Editing a minibinder against a ThiamineS protein

The target was a ThiamineS protein from Actinomycetes, possibly a single domain of it, and the binder was a 94-residue minibinder.

Target sequence: MASDPGENRSSATPVTVRFWAAARAAAGVTEAGVSAATVGEARAELVRRIPDLEPLLPLCSVLVDGVRADVDHPLTPGSVIEVLPPFAGG

Starting binder: GVDRVPIILEVDDDDNLNLGAFFYDKDGEVLYMSTITIPLDSDPEEVKKKVNEFLAKIKELDDDKSDIEIDAEVVDDDDENVELAISLIKKFVQ

Co-folded model of the target and the binder:
């Protein structure tokens, strides 16, 4: 089967992305649903949907189900990705 | 080891009070988090109980007395439960 890599996106898992603080303000929503196989794919989809996130997301910390995750981190159905902007003193 | 624990308090569009504690190391890398969600229309006694449980968990996890701080996102409406939660967090970090 000569399936392209893009077909894996259509078989990706539905997850929830929750935004905190300045990331929430930039996203304009508290949560967004995405279908993705990894954190990196979820980030790319978020930037496509919400362009204002592009300059901020590379600076953000990302956790999956409460634990720090990098771009290669795989996602499972029902995963929650938490997006936290750079530490801001308050 | 944990160096800083910013606490974020926000009210979402579904009228939930979301509290998040994010545990960072000295290099600025987040390690893990703890969160709680409390419906804004909860009884104040339930809010107090849940906020105190959230804060107790932070104290249990933070044995180095990291810098704990508040970074509230939306608190300009004088909601009684928001003010209560902020008051409890401020007392905890003093």
């Amino acid at each position: 089967m000569a399936s392209d890599p893009g077909e894996n996106r259509s078989s990706a898992t539905p997850v929830t992305v929750r935004f905190w603080a300045a990331a929430r303000a930039a996203a304009g929503v508290t949560e967004a649903g995405v279908s993705a196989a990894t954190v990196g794919e979820a980030r790319a989809e978020l930037v496509r949907r919400i362009p204002d996130l592009e300059p901020l997301l590379p600076l953000c910390s990302v956790l999956v189900d409460g634990v720090r995750a990098d771009v290669d981190h795989p996602l499972t159905p029902g995963s929650v990705i938490e997006v936290l902007p750079p530490f801001a003193g308050g | 080891g944990v160096d800083r624990v910013p606490i974020i308090l926000e009210v979402d569009d579904d009228d939930n009070l979301n509290l998040g504690a994010f545990f960072y190391d000295k290099d600025g890398e987040v390690l893990y988090m703890s969160t709680i969600t409390i419906p804004l229309d909860s009884d104040p006694e339930e809010v107090k109980k849940k906020v105190n449980e959230f804060l107790a968990k932070i104290k249990e996890l933070d044995d180095d007395k990291s810098d704990i701080e508040i970074d509230a996102e939306v608190v300009d409406d004088d909601d009684e439960n928001v003010e209560l939660a902020i008051s409890l967090i401020k007392k905890f970090v003093q």

The site was made mostly of strands and loops. It included the target's hydrophobic Trp20, Leu63, Leu84 and Phe87, the basic Arg18, Arg24 and Arg68, and accessible backbone at Gly66 and Arg68. Nothing here was measured: structures and binding outcomes alike are predictions.

Each mutant was made from, and compared with, the best design at that point, called the reference. The starting binder was the first reference, and all edits were to the binder.

1. Arg4, in the first strand, grazed target Phe87 and was changed to Glu. Predicted affinity was about the same, and the edit was not kept. Glu4 settled against Phe87, and the tolerated charge reversal suggested that charge mattered little here.

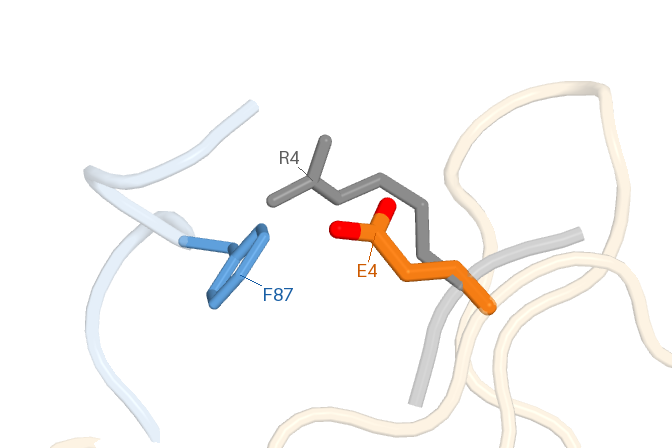
Arg4 to Glu beside target Phe87, with the old side chain in gray, the new in orange and the target in blue. These views use one predicted model apiece and draw its polar contacts as dashes; the description keeps to bonds found in a majority of the models.

2. This mutant combined Val30 to Tyr with Asp71 to Tyr. Val30 lay in a loop against target Ser61, Leu63 and Arg68, while Asp71 had no lasting target contact. The pair was predicted to destabilize the complex and was dropped. Tyr30 touched target Leu63 and Leu84 and hydrogen-bonded to the Gly66 backbone, while Tyr71 brushed Phe87. Binder Leu31 and Met33 lost their backbone hydrogen bonds to target Arg68 and Gly66, so the larger ring at 30 may have pried the third strand away.

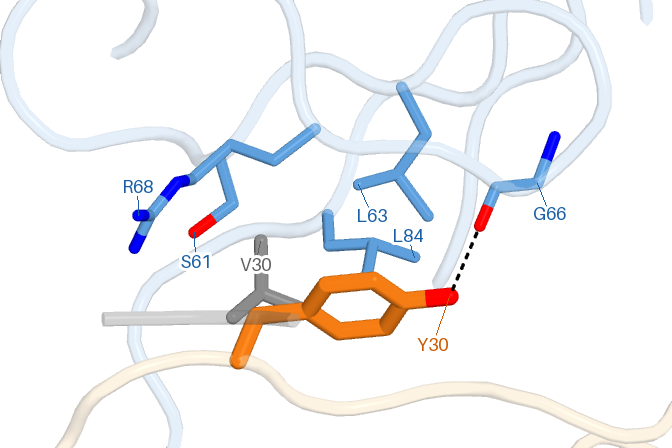
Val30 to Tyr, with target Ser61, Leu63, Gly66, Arg68 and Leu84.

3. Glu69, in the fourth strand and without a steady partner on the target, became Ser. The mutant ranked level with the reference, which stayed. Ser69 found no partner either, as expected for a position outside the interface, although binder Met33 now reached target Trp20.

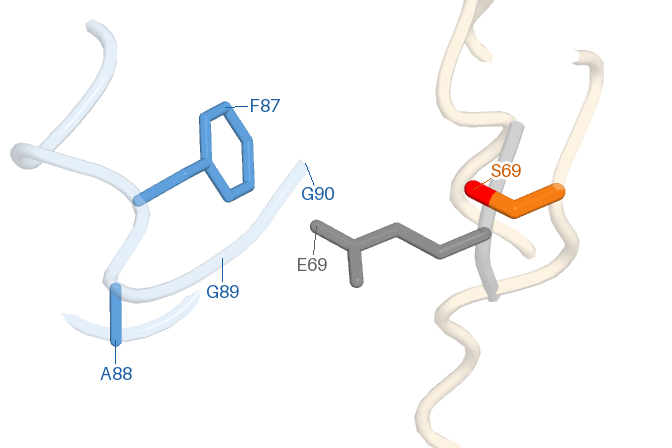
Glu69 to Ser, with target residues Phe87 through Gly90.

4. Phe22 to Arg replaced a second-strand ring that rested on target Trp20 and Leu84. The edit was computed to be strongly unfavorable and was discarded. No reliable binding mode emerged, so there were no new contacts to read. Burying a charge against this hydrophobic surface was probably costly.

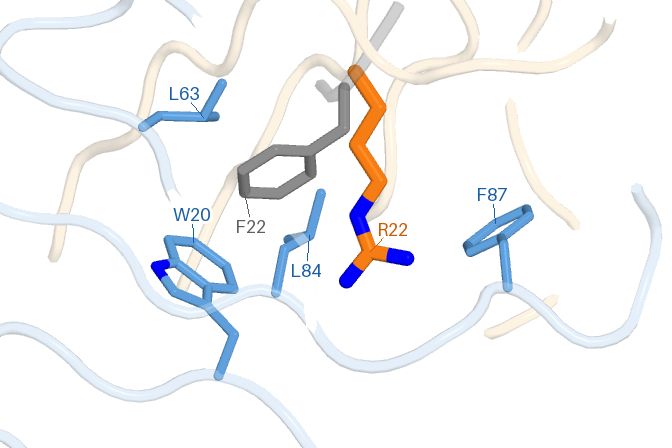
Phe22 to Arg, with target Trp20, Leu63, Leu84 and Phe87.

5. Pro6 to Ser came with Glu10 to Arg. Pro6 leaned on target Phe87, and Glu10 hydrogen-bonded to the backbone of target Ala21. Predicted affinity hardly moved, and the reference stood. Ser6 only skimmed Phe87. Arg10 bonded to the target's Phe19 backbone and lay against Trp20 and Thr30, but approached the like-charged Arg18. Binder Asp13 gained hydrogen bonds to target Thr30, while binder Val11 and Leu31 lost their backbone bonds and Thr35 left target Trp20. Gains and losses may have cancelled.

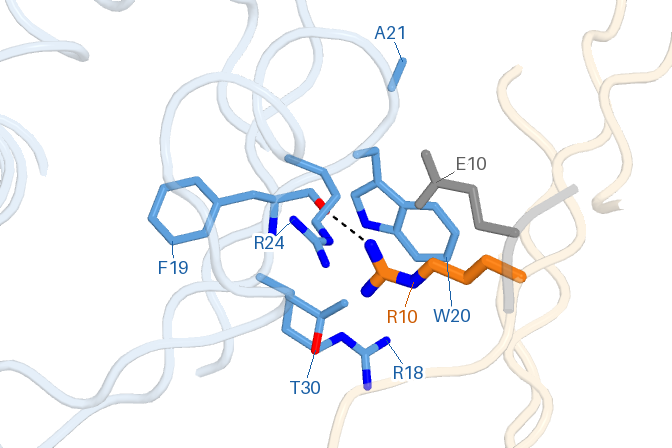
Glu10 to Arg, with target Arg18, Phe19, Trp20, Ala21, Arg24 and Thr30.

6. Ile8, on target Trp20, went to Asn, and Val30, on target Ser61, Leu63 and Arg68, went to Ala. The mutant ranked worse and was set aside. Asn8 scarcely reached Trp20, and Ala30 traded the valine's packing for a backbone hydrogen bond to Ser61. Both edits removed hydrophobic surface, which contacts gained elsewhere apparently did not repay.

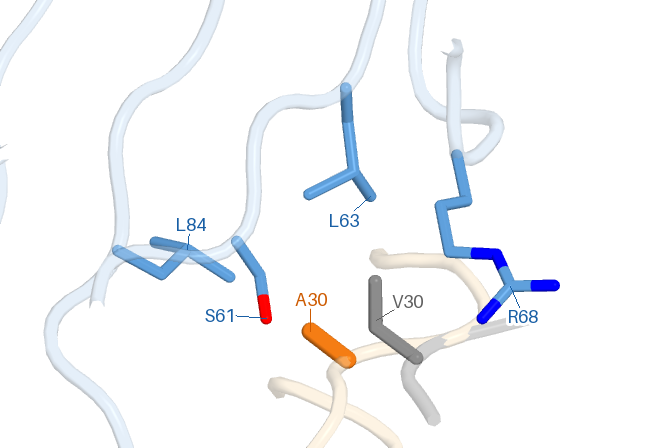
Val30 to Ala, with target Ser61, Leu63, Arg68 and Leu84.

7. Arg4 to Gln was paired with Ile8 to Asn, at positions that grazed target Phe87 and rested on target Trp20, respectively. Predicted affinity was lower, so neither was retained. Gln4 lay on Phe87 and Asn8 still met Trp20, but binder Leu31 lost its backbone bond, and binder Asp14 neared the acidic target Glu31. Asn8 was the likelier cause, since it appeared in this mutant and the last, though it was never tested alone.

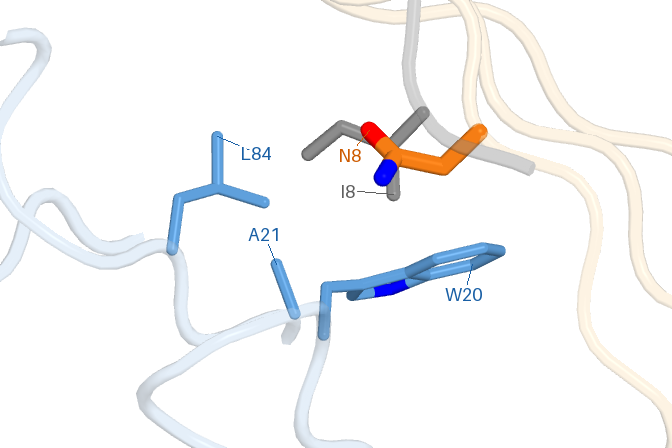
Ile8 to Asn, with target Trp20, Ala21 and Leu84.

8. Thr35, a third-strand residue against target Trp20, was trimmed to Ser. This was predicted to stabilize the complex, and the mutant became the reference. Ser35 kept the contact, and binder Met33 also reached Trp20. Removing the methyl group may have eased the fit around the indole while preserving a hydroxyl near target Arg18.

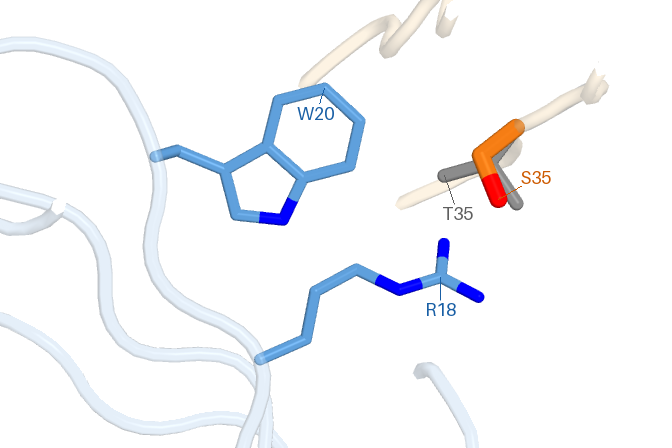
Thr35 to Ser, with target Arg18 and Trp20.

9. Glu10 to Gln altered the side chain that bonded to the backbone of target Ala21. Predicted affinity was higher, and Gln10 was carried forward. It hydrogen-bonded to the backbone of both target Phe19 and Ala21 and lay against Trp20. Binder Asp13 gained a bond to the target's Thr30 backbone, although Met33 left Trp20 and binder Asp12 neared target Glu31. An amide can both donate and accept hydrogen bonds, which probably suited this backbone better than a charged group.

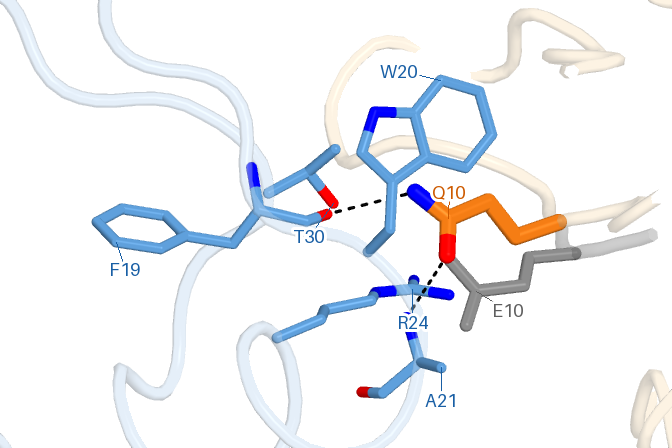
Glu10 to Gln, with target Phe19, Trp20, Ala21, Arg24 and Thr30.

10. Asn18, in the second strand against target Trp20, was replaced by Phe. The edit was expected to reduce affinity and was not adopted. The ring touched target Arg18, Trp20 and Thr30, but binder Ser35 and Asp13 lost hydrogen bonds to Arg18 and Thr30, and binder Ile8 slipped off target Phe87. The added bulk seemed to disturb a polar corner of the site.

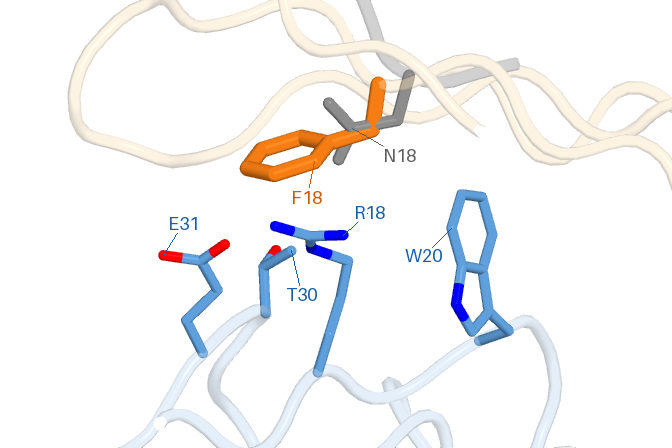
Asn18 to Phe, with target Arg18, Trp20, Thr30 and Glu31.

11. Asp12 to Pro accompanied Glu29 to Ala. Asp12 sat on target Thr30 near Glu31, and Glu29 formed a salt bridge with target Arg68. The mutant ranked far worse and went no further. Pro12 still touched Thr30, but Ala29 made no steady contact, and binder Val11 and Asp13 lost hydrogen bonds to target Arg24 and Thr30. The missing salt bridge, a strand distorted by proline, or both could have been responsible.

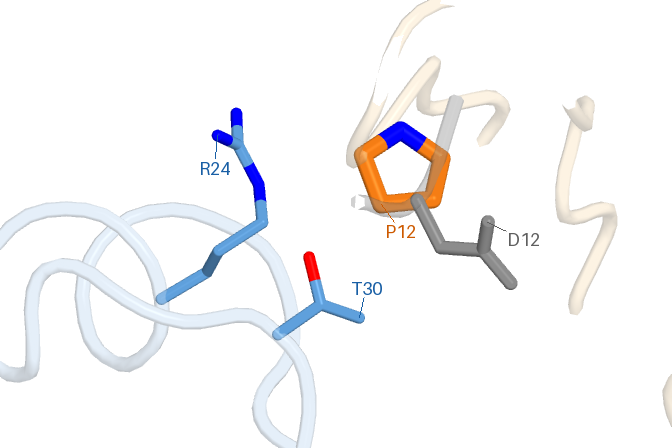
Asp12 to Pro, with target Arg24 and Thr30.

12. Pro6 to Glu was combined with Tyr24 to Phe. Both old residues touched target Phe87, and Tyr24 also met Leu84. The pair was computed to be favorable and entered the reference. The new side chains kept those contacts, while binder Phe22 gained target Leu63 and binder Met33 regained target Trp20. Losing the hydroxyl may have improved hydrophobic packing, or losing the proline may have relaxed the strand; the effects could not be separated.

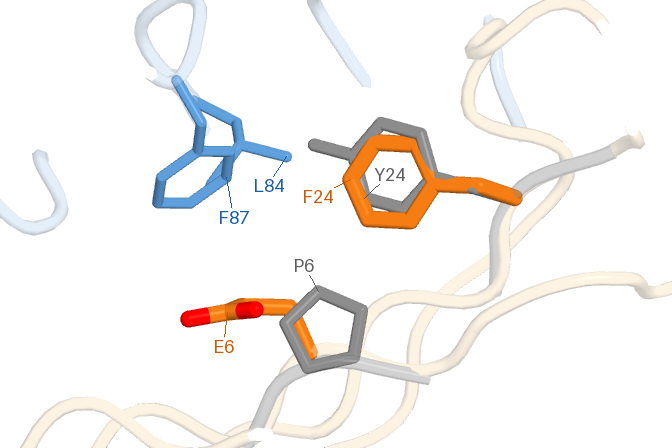
Tyr24 to Phe and Pro6 to Glu, with target Leu84 and Phe87.

13. Val30, on target Leu63 and Arg68, became Trp, and Glu73, at the fringe of target Ala21 and Phe87, became Phe. Predicted affinity fell sharply, and the reference was unchanged. Trp30 spread over target Ser61, Val62, Leu63 and Leu84, while Phe73 had no stable contact. Binder Phe22 lost Leu63, Phe24 lost Leu84 and Asp13 lost a bond to target Thr30. The indole probably competed with the binder's own rings for the same surface.

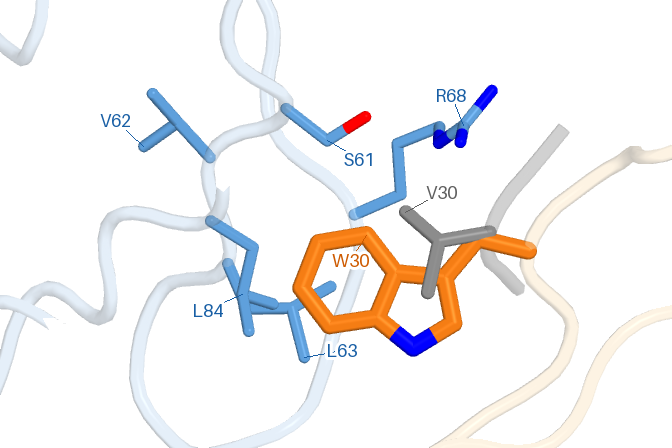
Val30 to Trp, with target Ser61, Val62, Leu63, Arg68 and Leu84.

14. Phe22 to Trp enlarged the ring that now touched target Trp20, Leu63 and Leu84. This was predicted to destabilize the complex greatly, and Phe was kept. Trp22 met Trp20 and Leu84 but not Leu63, and binder Leu31 lost its backbone bond to target Arg68. The position apparently required a particular shape as well as hydrophobicity.

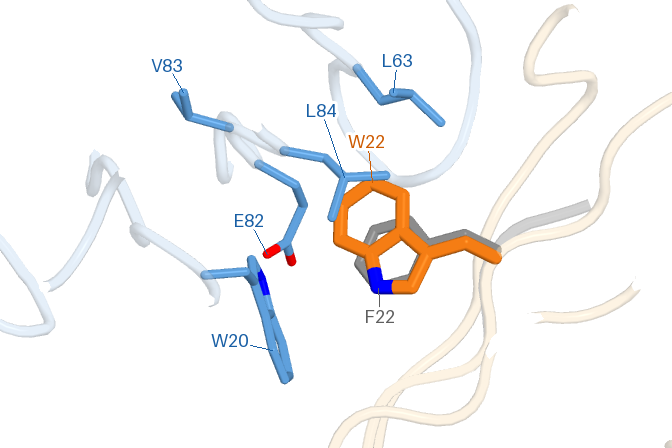
Phe22 to Trp, with target Trp20, Leu63, Glu82, Val83 and Leu84.

15. Asp71, which had no steady target contact, was changed to Phe. The edit was computed to be roughly neutral and was left out. Phe71 did not engage the target either, though binder Ile8 lost target Phe87. That a ring was tolerated here hinted that Tyr30 caused the loss in mutant 2.

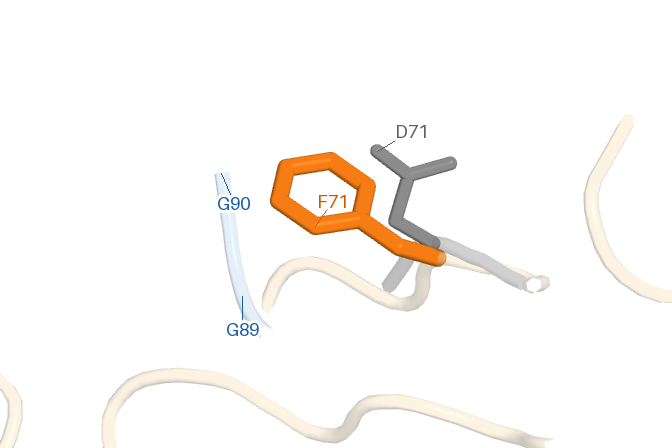
Asp71 to Phe, with target Gly89 and Gly90.

16. Glu6, on target Phe87, went to Lys, and Phe22, on target Trp20, Leu63 and Leu84, went to His. The mutant ranked much worse and was dropped. Lys6 left the target, His22 lost Leu63, and binder Leu31 and Asp13 each lost a hydrogen bond. The smaller, more polar ring was the likelier cause, given the other results at 22, but Lys6 may have contributed.

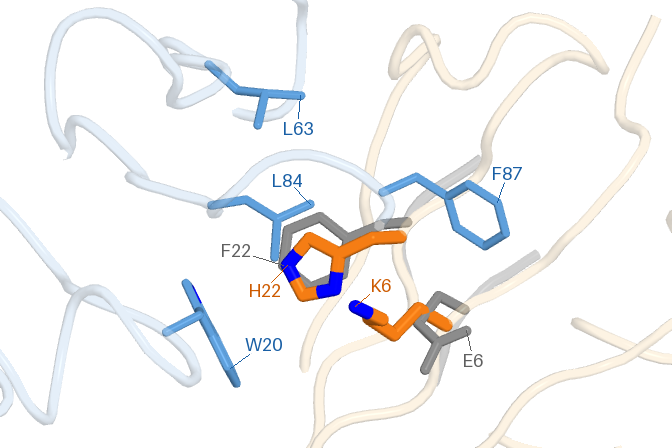
Phe22 to His and Glu6 to Lys, with target Trp20, Leu63, Leu84 and Phe87.

17. Phe22 to Arg was tried again, now removing a ring that touched target Trp20, Leu63 and Leu84. Predicted affinity was far lower, and the reference held. Arg22 stayed on Leu84 and hydrogen-bonded to target Ser61 and the Pro85 backbone, but gave up Trp20 and Leu63. Binder Phe24 lost Leu84, and Leu31 lost its backbone bond. The new polar contacts seemed a poor exchange for aromatic packing.

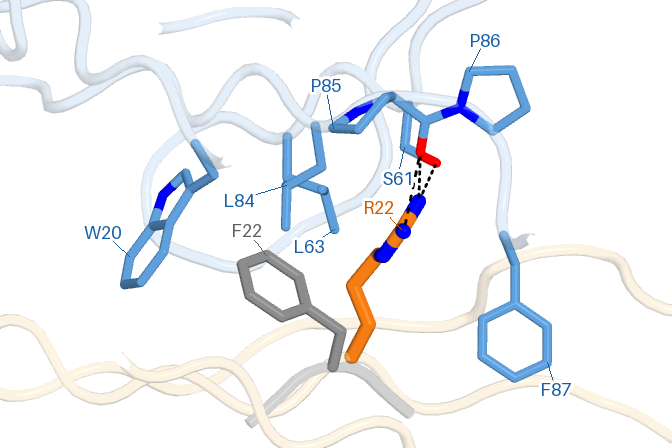
Phe22 to Arg, with target Trp20, Ser61, Leu63, Leu84, Pro85, Pro86 and Phe87.

18. Asp13, a loop residue hydrogen-bonded to the side chain and backbone of target Thr30, was lengthened to Glu. No real change in affinity was predicted, and Asp stayed. Glu13 kept those bonds, touched target Val29 and formed a salt bridge with target Arg24. The contacts did not explain why this brought no gain.

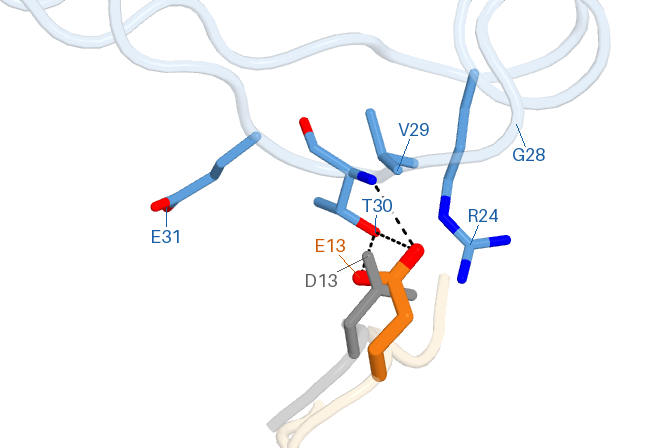
Asp13 to Glu, with target Arg24, Gly28, Val29, Thr30 and Glu31.

19. Ile8 to His came with Asp71 to Phe. Ile8 touched target Trp20 and Phe87, and Asp71 had no regular partner. The mutant ranked about the same and was not taken up. His8 lay on Trp20 and Leu84 and Phe71 stayed clear, while binder Phe24 lost Phe87 and Ser35 lost Trp20. A flat ring may have replaced isoleucine's packing better than the small amide of Asn.

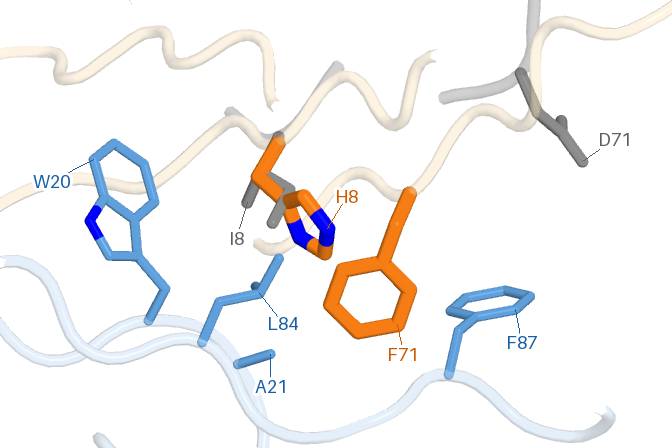
Ile8 to His and Asp71 to Phe, with target Trp20, Ala21, Leu84 and Phe87.

The best design was mutant 12, carrying Pro6 to Glu, Glu10 to Gln, Tyr24 to Phe and Thr35 to Ser. It ranked far better than the start, and its interface was predicted with confidence.

Final binder: GVDRVEIILQVDDDDNLNLGAFFFDKDGEVLYMSSITIPLDSDPEEVKKKVNEFLAKIKELDDDKSDIEIDAEVVDDDDENVELAISLIKKFVQ

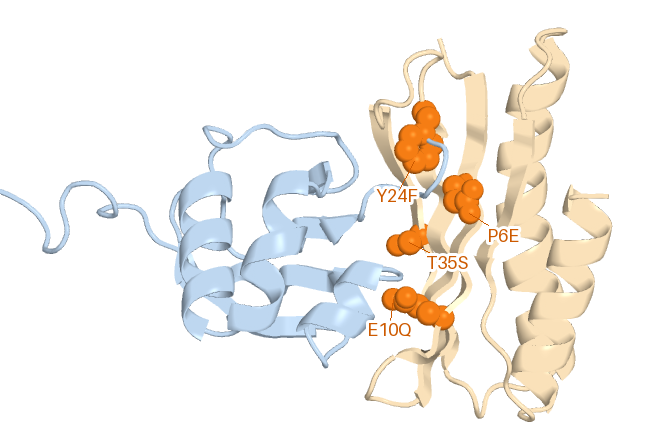
The final complex, with the target in pale blue, the binder in pale orange and the side chains that differ from the start as orange spheres.

The predictions favored a closely fitted hydrophobic center. Binder position 22 needed Phe against target Trp20, Leu63 and Leu84, with Arg, Trp and His all appearing in much worse mutants. Around it, the best design used Ile8, Phe24 and Met33 to cover that surface and target Phe87, and His was also tolerated at 8. Val seemed the right size at 30, although its replacements always came with another edit.

At the rim, the predictions favored neutral polar side chains: Gln10 for the target backbone at Phe19 and Ala21, and the small Asn18 and Ser35 beside target Trp20. The best design also retained the backbone pairing of binder Leu31 and Met33 with target Arg68 and Gly66, the salt bridge from binder Glu29 to Arg68, and an acid at 13 for target Thr30. The results argued against bulky rings at 18 and 30, Asn at 8, and Pro12 combined with loss of Glu29. Edits at 4, 69 and 71 offered little, and extra contacts did not by themselves raise predicted affinity.